# Designing a minibinder against a bacterial nucleotidyl transferase domain

This site on a bacterial polymerase nucleotidyl transferase domain-containing protein poses a mixed chemical problem. A loop rich in hydrophobic residues and glycines lies near several arginines, so a binder meets greasy side chains, exposed backbone and positive charge on one surface.

Target sequence: MPADLAYDEKGMGVDETLLNEIVRRVLSVARPDRIILFGSAATGQMTKDSDIDLLIVEPEPPNTRERSVEILHALVDIAYPFDVIVMRTERFERTKRFIGGIAYPANKYGRVIYEAA

Starting binder, 94 residues: PTLESVLESIEQRLRAKFAGRGVSVELIDGVIFIIAPDEQYAFDPPPDDEDLSIEEIIAVLRRGLRRFQNAEGGDPEIKRIVIDVVKEMIRELQ

Computed backbone of the complex, before any changes:
């Protein structure tokens, strides 16, 4: 079964098959300790026009901007728009509970879809 | 100016605005932390790039400002003070 169904209008949000494929593709190019789904996809408020928001928490990425591009390329065949932010683990942990920080909404309202052992 | 020097200026203005109110302000690794008695805040612009043009610095500040404005929660007065200082800085850079 192709995993091209990105939206479940029965209020479950993003399909589990799609989430597993997202994780597989991210792991093909990055070594994160966490992948966090956030925004409307995580809160069950997705529409057909919504992006899938991902925060990739990686201990020592060589360059976070370049890593985000690599991840977008790995996701390109999935017929859904993605918004990918890569953040060093240290910065995520330092800022995740501060109102207004980049990591704050992902930490407070996000869904961890992958966590390294 | 550099993004770091602009953030240092924002930090100093916020320290002055919050003086005597039990709110501390620190700039650490490109993030301005504001610590109040009940809640804590960050002005956290996107990644630090040492060679930003003035236009790029303004864009970075505006992205951080939008995130801060849209963040749920917190004391409205503290948030307004931060927003106003950042907006003032953006205006001065233009």
């Amino acid at each position: 079964m192709p995993a091209d169904l990105a939206y479940d209008e029965k209020g479950m949000g993003v399909d589990e098959t799609l989430l597993n494929e997202i994780v597989r593709r991210v792991l093909s190019v990055a070594r994160p300790d966490r992948i966090i789904l956030f925004g409307s996809a995580a809160t069950g408020q997705m529409t057909k026009d919504s992006d899938i928001d991902l925060l990739i928490v990686e201990p020592e990425p060589p360059n976070t901007r370049e890593r985000s591009v690599e991840i977008l390329h790995a996701l390109v065949d999935i017929a859904y728009p993605f918004d990918v932010i890569v953040m060093r683990t240290e910065r995520f942990e330092r800022t995740k509970r501060f109102i207004g920080g980049i990591a704050y909404p992902a930490n407070k309202y996000g869904r961890v879809i992958y966590e390294a052992a | 100016p550099t993004l770091e020097s602009v953030l240092e200026s924002i930090e100093q203005r916020l320290r002055a605005k919050f003086a005597g109110r039990g709110v501390s302000v620190e700039l650490i690794d490109g993030v301005i932390f504001i610590i109040a008695p009940d809640e804590q805040y960050a002005f956290d612009p996107p990644p630090d790039d040492e060679d930003l043009s003035i236009e790029e610095i303004i864009a970075v500040l505006r992205r951080g400002l939008r995130r801060f404005q849209n963040a749920e929660g917190g004391d409205p007065e503290i948030k307004r003070i931060v927003i106003d200082v950042v907006k003032e800085m953006i205006r001065e850079l233009q």

All structures and binding effects here are computed from a model's assessment of the interface, not measured. Each variant mutates the reference, meaning the best binder so far, and is compared with it.

Variant 1. With arginine 67 changed to tyrosine, the predicted interface is more stable. In the binder's second helix, Arg67 lies against target Gly100 and Ile102, whereas Tyr67 reaches target Phe38, Ile85 and Ile102. An uncharged ring probably suits this hydrophobic patch better than a charged side chain does. Contacts also shift elsewhere, including a new salt bridge from binder Glu56 to target Arg65. This variant becomes the reference.

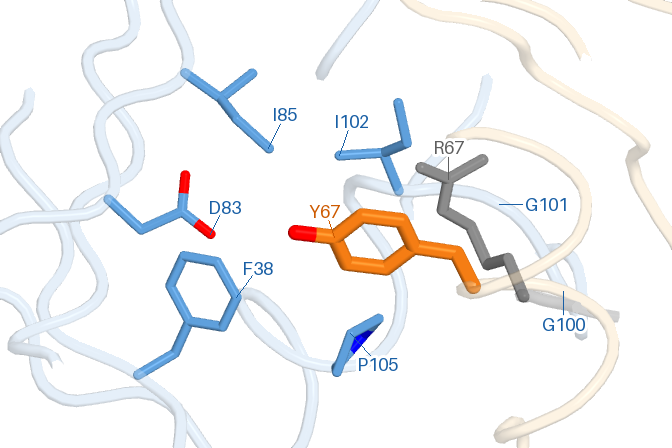
Arginine 67 to tyrosine, with the old side chain in gray, the new one in orange and target residues, including Phe38, Ile85 and Ile102, in blue. Dashes in these pictures mark polar contacts in a single prediction; the description keeps to bonds found in a majority of the models.

Variant 2. For proline 46 to asparagine together with proline 47 to aspartate, the predicted change in binding is an increase. In this binder loop, Pro46 rests on target Ile102, while Pro47 touches target Arg91 and hydrogen-bonds through its backbone to target Thr64. The new Asn46 hydrogen-bonds to the backbone of target Val86 and lies against Met87, and binder Asp47 forms a salt bridge with target Arg65. Polar partners and a freer backbone may both help, though neither mutation can be credited alone. Both join Tyr67 in the reference.

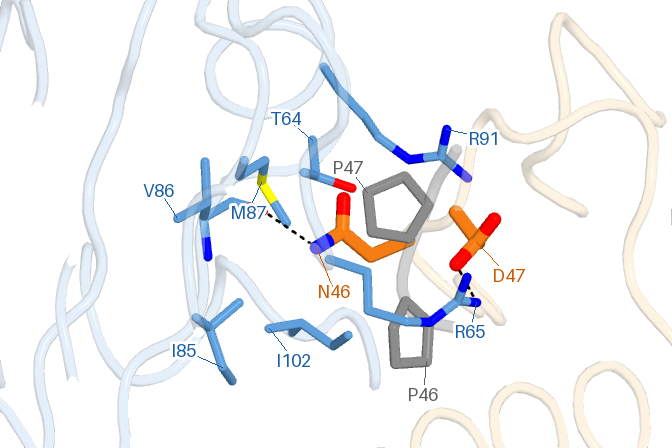
Proline 46 to asparagine and proline 47 to aspartate, near target Arg65, Val86 and Met87.

Variant 3. Aspartate 44 to arginine with glutamate 72 to tryptophan is computed to be strongly affinity-reducing. In the binder's loops, Asp44 pairs with target Arg91 and Glu72 hydrogen-bonds to target Tyr109. The mutant cannot be placed reliably on the target, so its contacts are unknown. Repulsion between the new arginine and target Arg91 is a plausible cause, but the tryptophan may contribute. The reference stands.

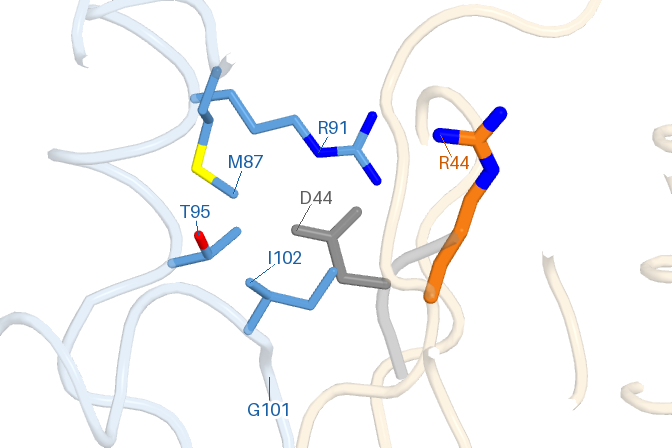
Aspartate 44 to arginine, near target Met87, Arg91 and Ile102.

Variant 4. If tyrosine 41 is changed to leucine, the binder is expected to bind about as before. Either side chain on this third binder strand contacts target Ile99, suggesting that the ring is dispensable. Binder Glu39 loses contact with that isoleucine, while binder Ile35 gains one with target Phe98. The mutation is not kept.

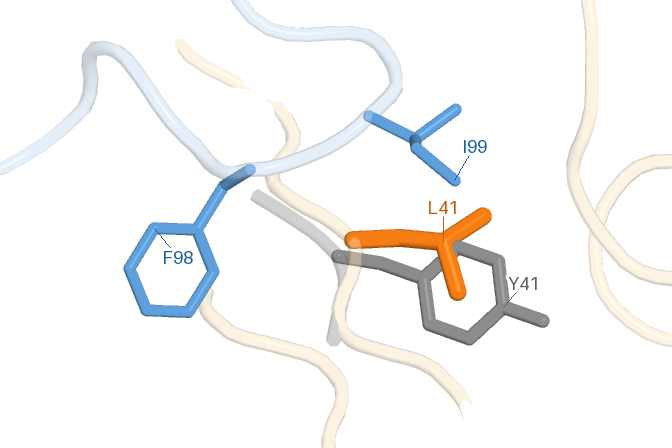
Tyrosine 41 to leucine, beside target Phe98 and Ile99.

Variant 5. If we introduce aspartate 49 to alanine, modelled binding holds steady. In the binder loop, Asp49 hydrogen-bonds to target Asn63 and forms a salt bridge with Arg65, which alanine only grazes. These bonds may add little because binder Asp47 already pairs with the same arginine. The reference keeps Asp49.

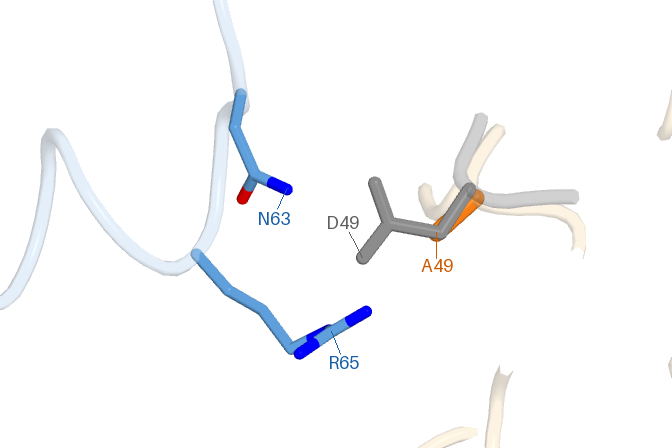
Aspartate 49 to alanine, beside target Asn63 and Arg65.

Variant 6. Isoleucine 35 to valine is expected to leave affinity intact. On the binder's second strand, both residues only brush target Phe98, so trimming one carbon presumably removes little useful surface. The reference is unchanged.

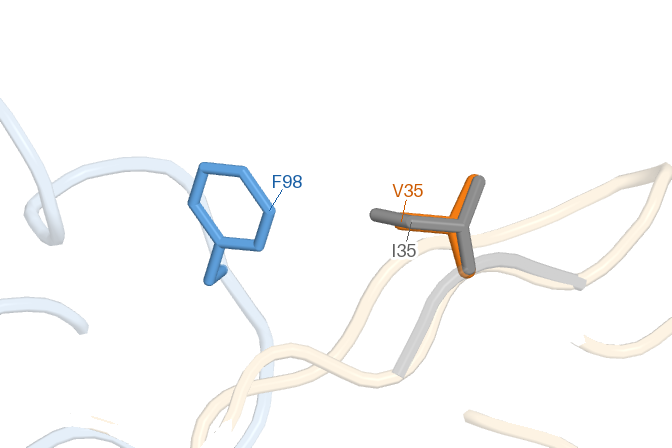
Isoleucine 35 to valine, beside target Phe98.

Variant 7. After isoleucine 28 to valine, the modelled interface is about as stable as before. This position in the binder's first strand hydrogen-bonds to target Arg94 through its backbone, which valine does too. The mutation is not carried forward.

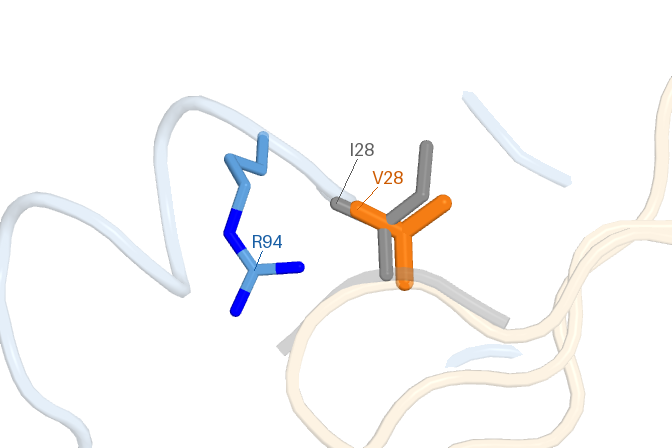
Isoleucine 28 to valine, beside target Arg94.

Variant 8. For tyrosine 67 to arginine, the computed change in binding is a decrease. The restored arginine keeps contact with target Ile102 and gains a salt bridge to Asp83, but gives up target Ile85 and Pro105. The backbone hydrogen bond between binder Phe68 and target Gly100 also disappears. The new charge pair apparently cannot repay these losses, and Tyr67 stays.

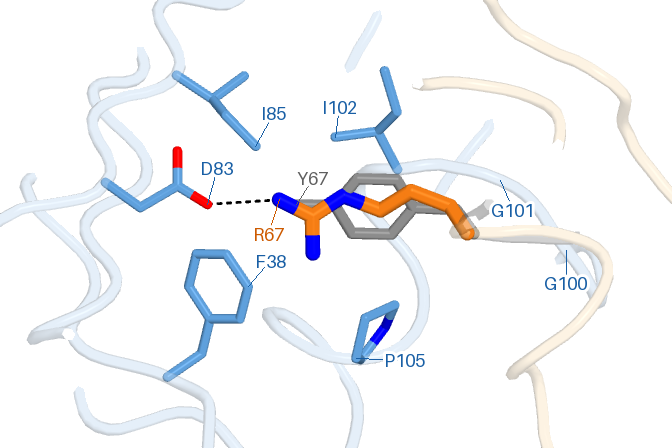
Tyrosine 67 to arginine, near target Asp83, Ile85, Ile102 and Pro105.

Variant 9. Aspartate 49 to methionine with alanine 71 to leucine is predicted to be affinity-reducing. Binder Met49 loses the bonds to target Asn63 and Arg65 and finds no lasting partner. In another binder loop, Leu71 presses on target Ile99 and Gly100, which alanine hardly reaches. Hydrogen bonds from binder Phe68 to target Gly100 and from binder Glu72 to target Tyr109 are lost. Since position 49 tolerates alanine, crowding by leucine is a reasonable suspect, though it is not tested alone. Neither mutation is kept.

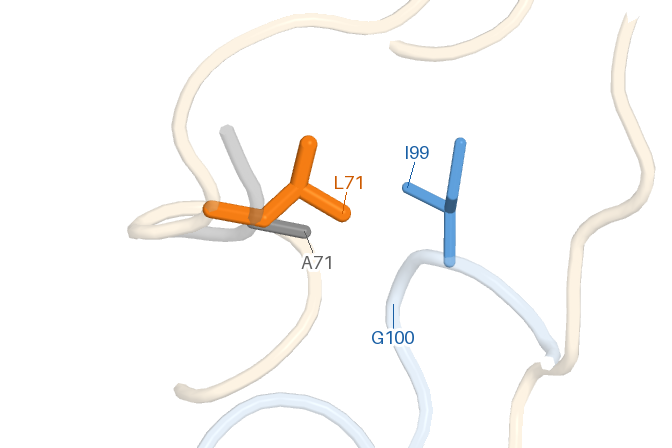
Alanine 71 to leucine, beside target Ile99 and Gly100.

Variant 10. Given tyrosine 41 to methionine and asparagine 46 to methionine, the binder is predicted to bind less well. Binder Met41 still contacts target Ile99. Binder Met46 lies against target Met87 and Ile102, but its side chain cannot replace the hydrogen bond to target Val86. Binder Ala42 also loses its backbone bond to target Gly101, and binder Tyr67 its contact with target Pro105. As position 41 accepts leucine, position 46 seems the likelier cause. The reference stands.

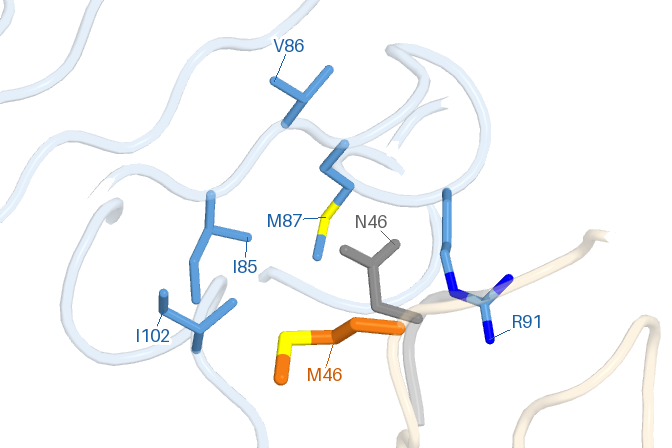
Asparagine 46 to methionine, near target Val86, Met87 and Ile102.

Variant 11. If we introduce isoleucine 35 to tryptophan and glutamate 72 to lysine, we see little change in predicted binding. Binder Trp35 makes fuller contact with target Phe98, while binder Lys72 loses the hydrogen bond to target Tyr109. The effects may cancel, or both may be small. Neither mutation is adopted.

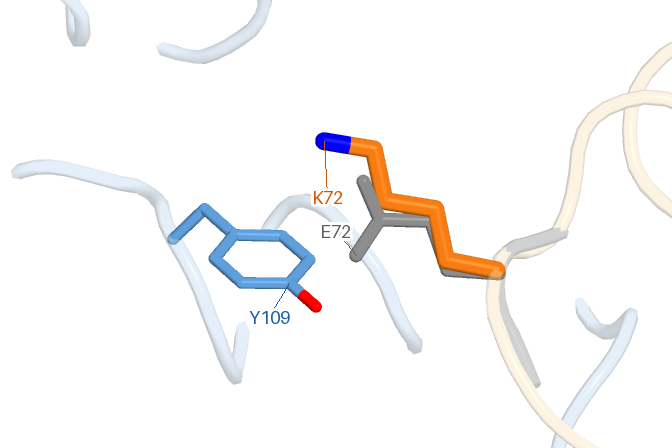
Glutamate 72 to lysine, beside target Tyr109.

Variant 12. Alanine 42 to isoleucine with aspartate 47 to tryptophan is expected to lower affinity. On the binder's third strand, Ile42 adds contacts with target Thr95 and Gly101, but of alanine's backbone bonds to target Ile99 and Gly101 it keeps only the first. Binder Trp47 gives up the salt bridge to target Arg65 and merely skims Arg91. Binder Phe68 loses its bond to target Gly100 as well. Bulk seems a poor exchange for these polar bonds, whichever mutation matters more, and both are dropped.

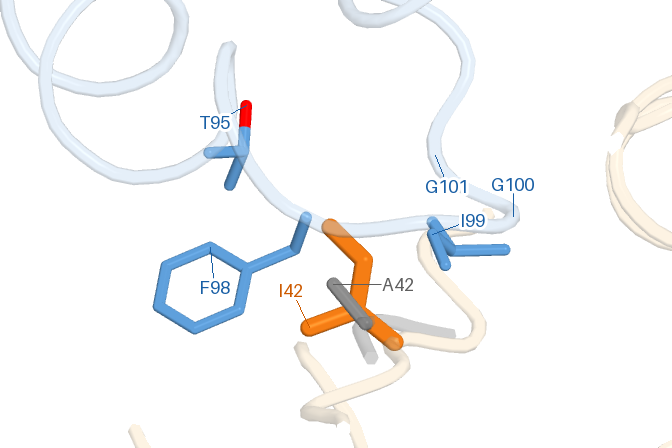
Alanine 42 to isoleucine, near target Thr95, Phe98, Ile99 and Gly101.

Variant 13. After glutamate 72 to glutamine and glycine 74 to lysine, the predicted interface is about equally stable. In this binder loop, Gln72 loses the bond to target Tyr109, and Lys74 has no consistent contact where glycine grazed target Ile99. New contacts from binder Arg63 to target Ile102 and binder Ala71 to target Ile99 may compensate. The reference is unchanged.

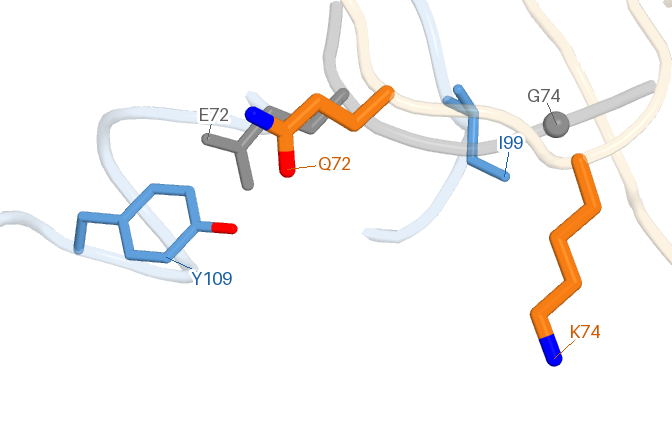
Glutamate 72 to glutamine and glycine 74 to lysine, near target Ile99 and Tyr109.

Variant 14. For asparagine 46 to tryptophan, predicted binding decreases. The large ring rests on target Ile102, abandoning asparagine's hydrogen bond to target Val86 and its contact with Met87. Binder Asp49 also loses its bond to target Asn63. This single mutation supports the inference that a compact polar residue fits here better than a hydrophobic one. Asn46 stays.

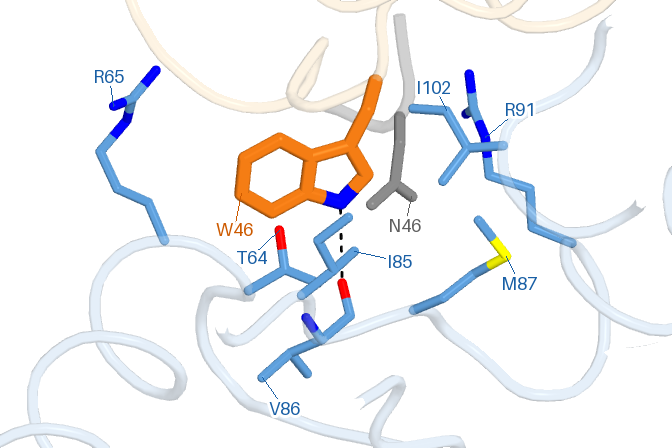
Asparagine 46 to tryptophan, near target Val86, Met87 and Ile102.

Variant 15. Tyrosine 41 to phenylalanine with glycine 73 to methionine is computed to be affinity-neutral. Binder Phe41 preserves the contact with target Ile99 without a hydroxyl, and the binder's loop residue Met73 only skims target Ile99, Tyr104 and Lys108. The bond from binder Glu72 to target Tyr109 again disappears at no evident cost. Neither mutation is kept.

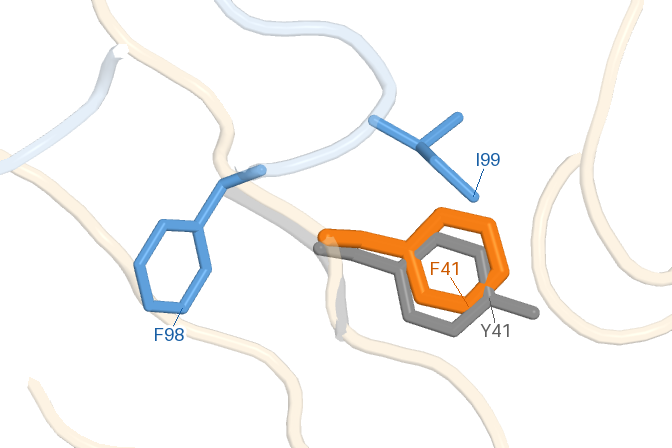
Tyrosine 41 to phenylalanine, beside target Phe98 and Ile99.

Variant 16. Given aspartate 49 to asparagine, the binder is expected to bind much as before. The neutral amide loses the salt bridge to target Arg65 and keeps only a glancing contact with Asn63. As with alanine, this suggests that the charge here is optional. The reference stands.

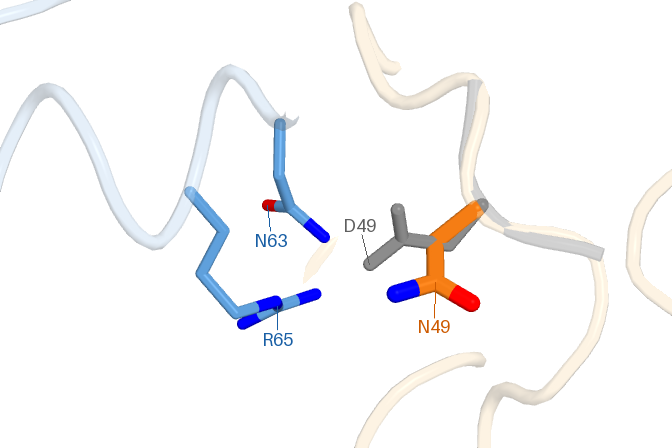
Aspartate 49 to asparagine, beside target Asn63 and Arg65.

Variant 17. If we introduce phenylalanine 33 to tyrosine and tyrosine 67 to histidine, computed binding stays about level. On the binder's second strand, Tyr33 keeps the contacts with target Thr95 and Phe98 and adds a hydrogen bond to Arg94. Binder His67 retains target Ile102 but loses Ile85 and Pro105. A smaller ring may suffice, or the new bond may offset a loss. Neither mutation is adopted.

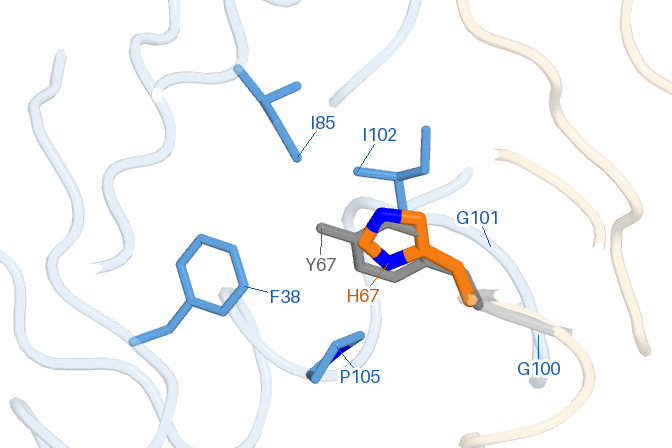
Tyrosine 67 to histidine, near target Ile85, Ile102 and Pro105.

Variant 18. Alanine 42 to glycine is expected to leave affinity about the same. Removing the methyl group costs a contact with target Phe98, but both backbone hydrogen bonds to target Ile99 and Gly101 survive. Those bonds appear to be this position's main contribution. The reference keeps Ala42.

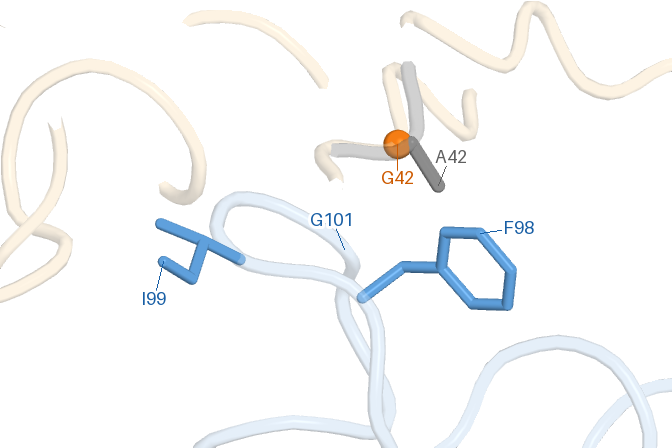
Alanine 42 to glycine, beside target Phe98, Ile99 and Gly101.

The best design is variant 2, which carries arginine 67 to tyrosine, proline 46 to asparagine and proline 47 to aspartate. Its interface is modelled with confidence, and its predicted binding is far better than that of the starting binder.

Final sequence: PTLESVLESIEQRLRAKFAGRGVSVELIDGVIFIIAPDEQYAFDPNDDDEDLSIEEIIAVLRRGLRYFQNAEGGDPEIKRIVIDVVKEMIRELQ

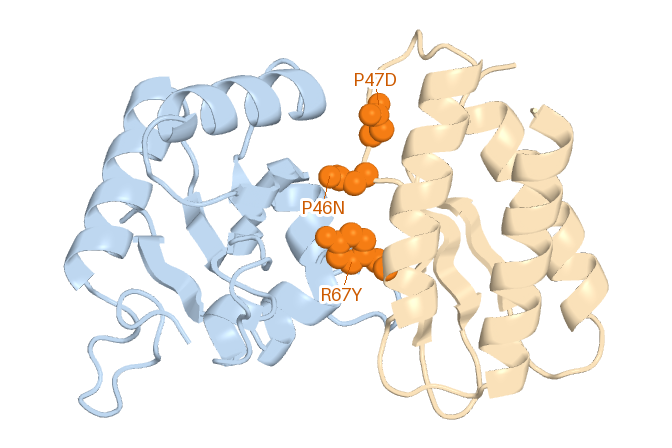
The final complex, with the target in pale blue, the binder in pale orange and the side chains that differ from the start as orange spheres.

The predictions favor a binder that pairs with the backbone of the target's hydrophobic loop and covers the nonpolar side chains around it. Binder Gln40, Ala42 and Phe68 supply backbone hydrogen bonds to target Ile99 through Gly101, with alanine or glycine fitting at binder position 42. Binder position 67 favors tyrosine over arginine against target Ile85, Ile102 and Pro105. An aromatic residue at binder position 33 covers target Thr95 and Phe98, while tyrosine, phenylalanine or leucine at binder position 41 covers target Ile99.

On the polar side, the favored binder offers Asn46 to the backbone of target Val86, and Asp44, Asp47 and Asp48 to target Arg91, Arg65 and Arg88 respectively, although none of those three aspartates is tested alone. Binder positions 49 and 72 appear more forgiving, as do conservative changes at 28 and 35. The predictions argue against arginine at binder position 67 and large hydrophobic residues at 46. Less certainly, because the evidence comes from paired mutations, they also argue against positive charge at 44 and added bulk at 42, 47 or 71.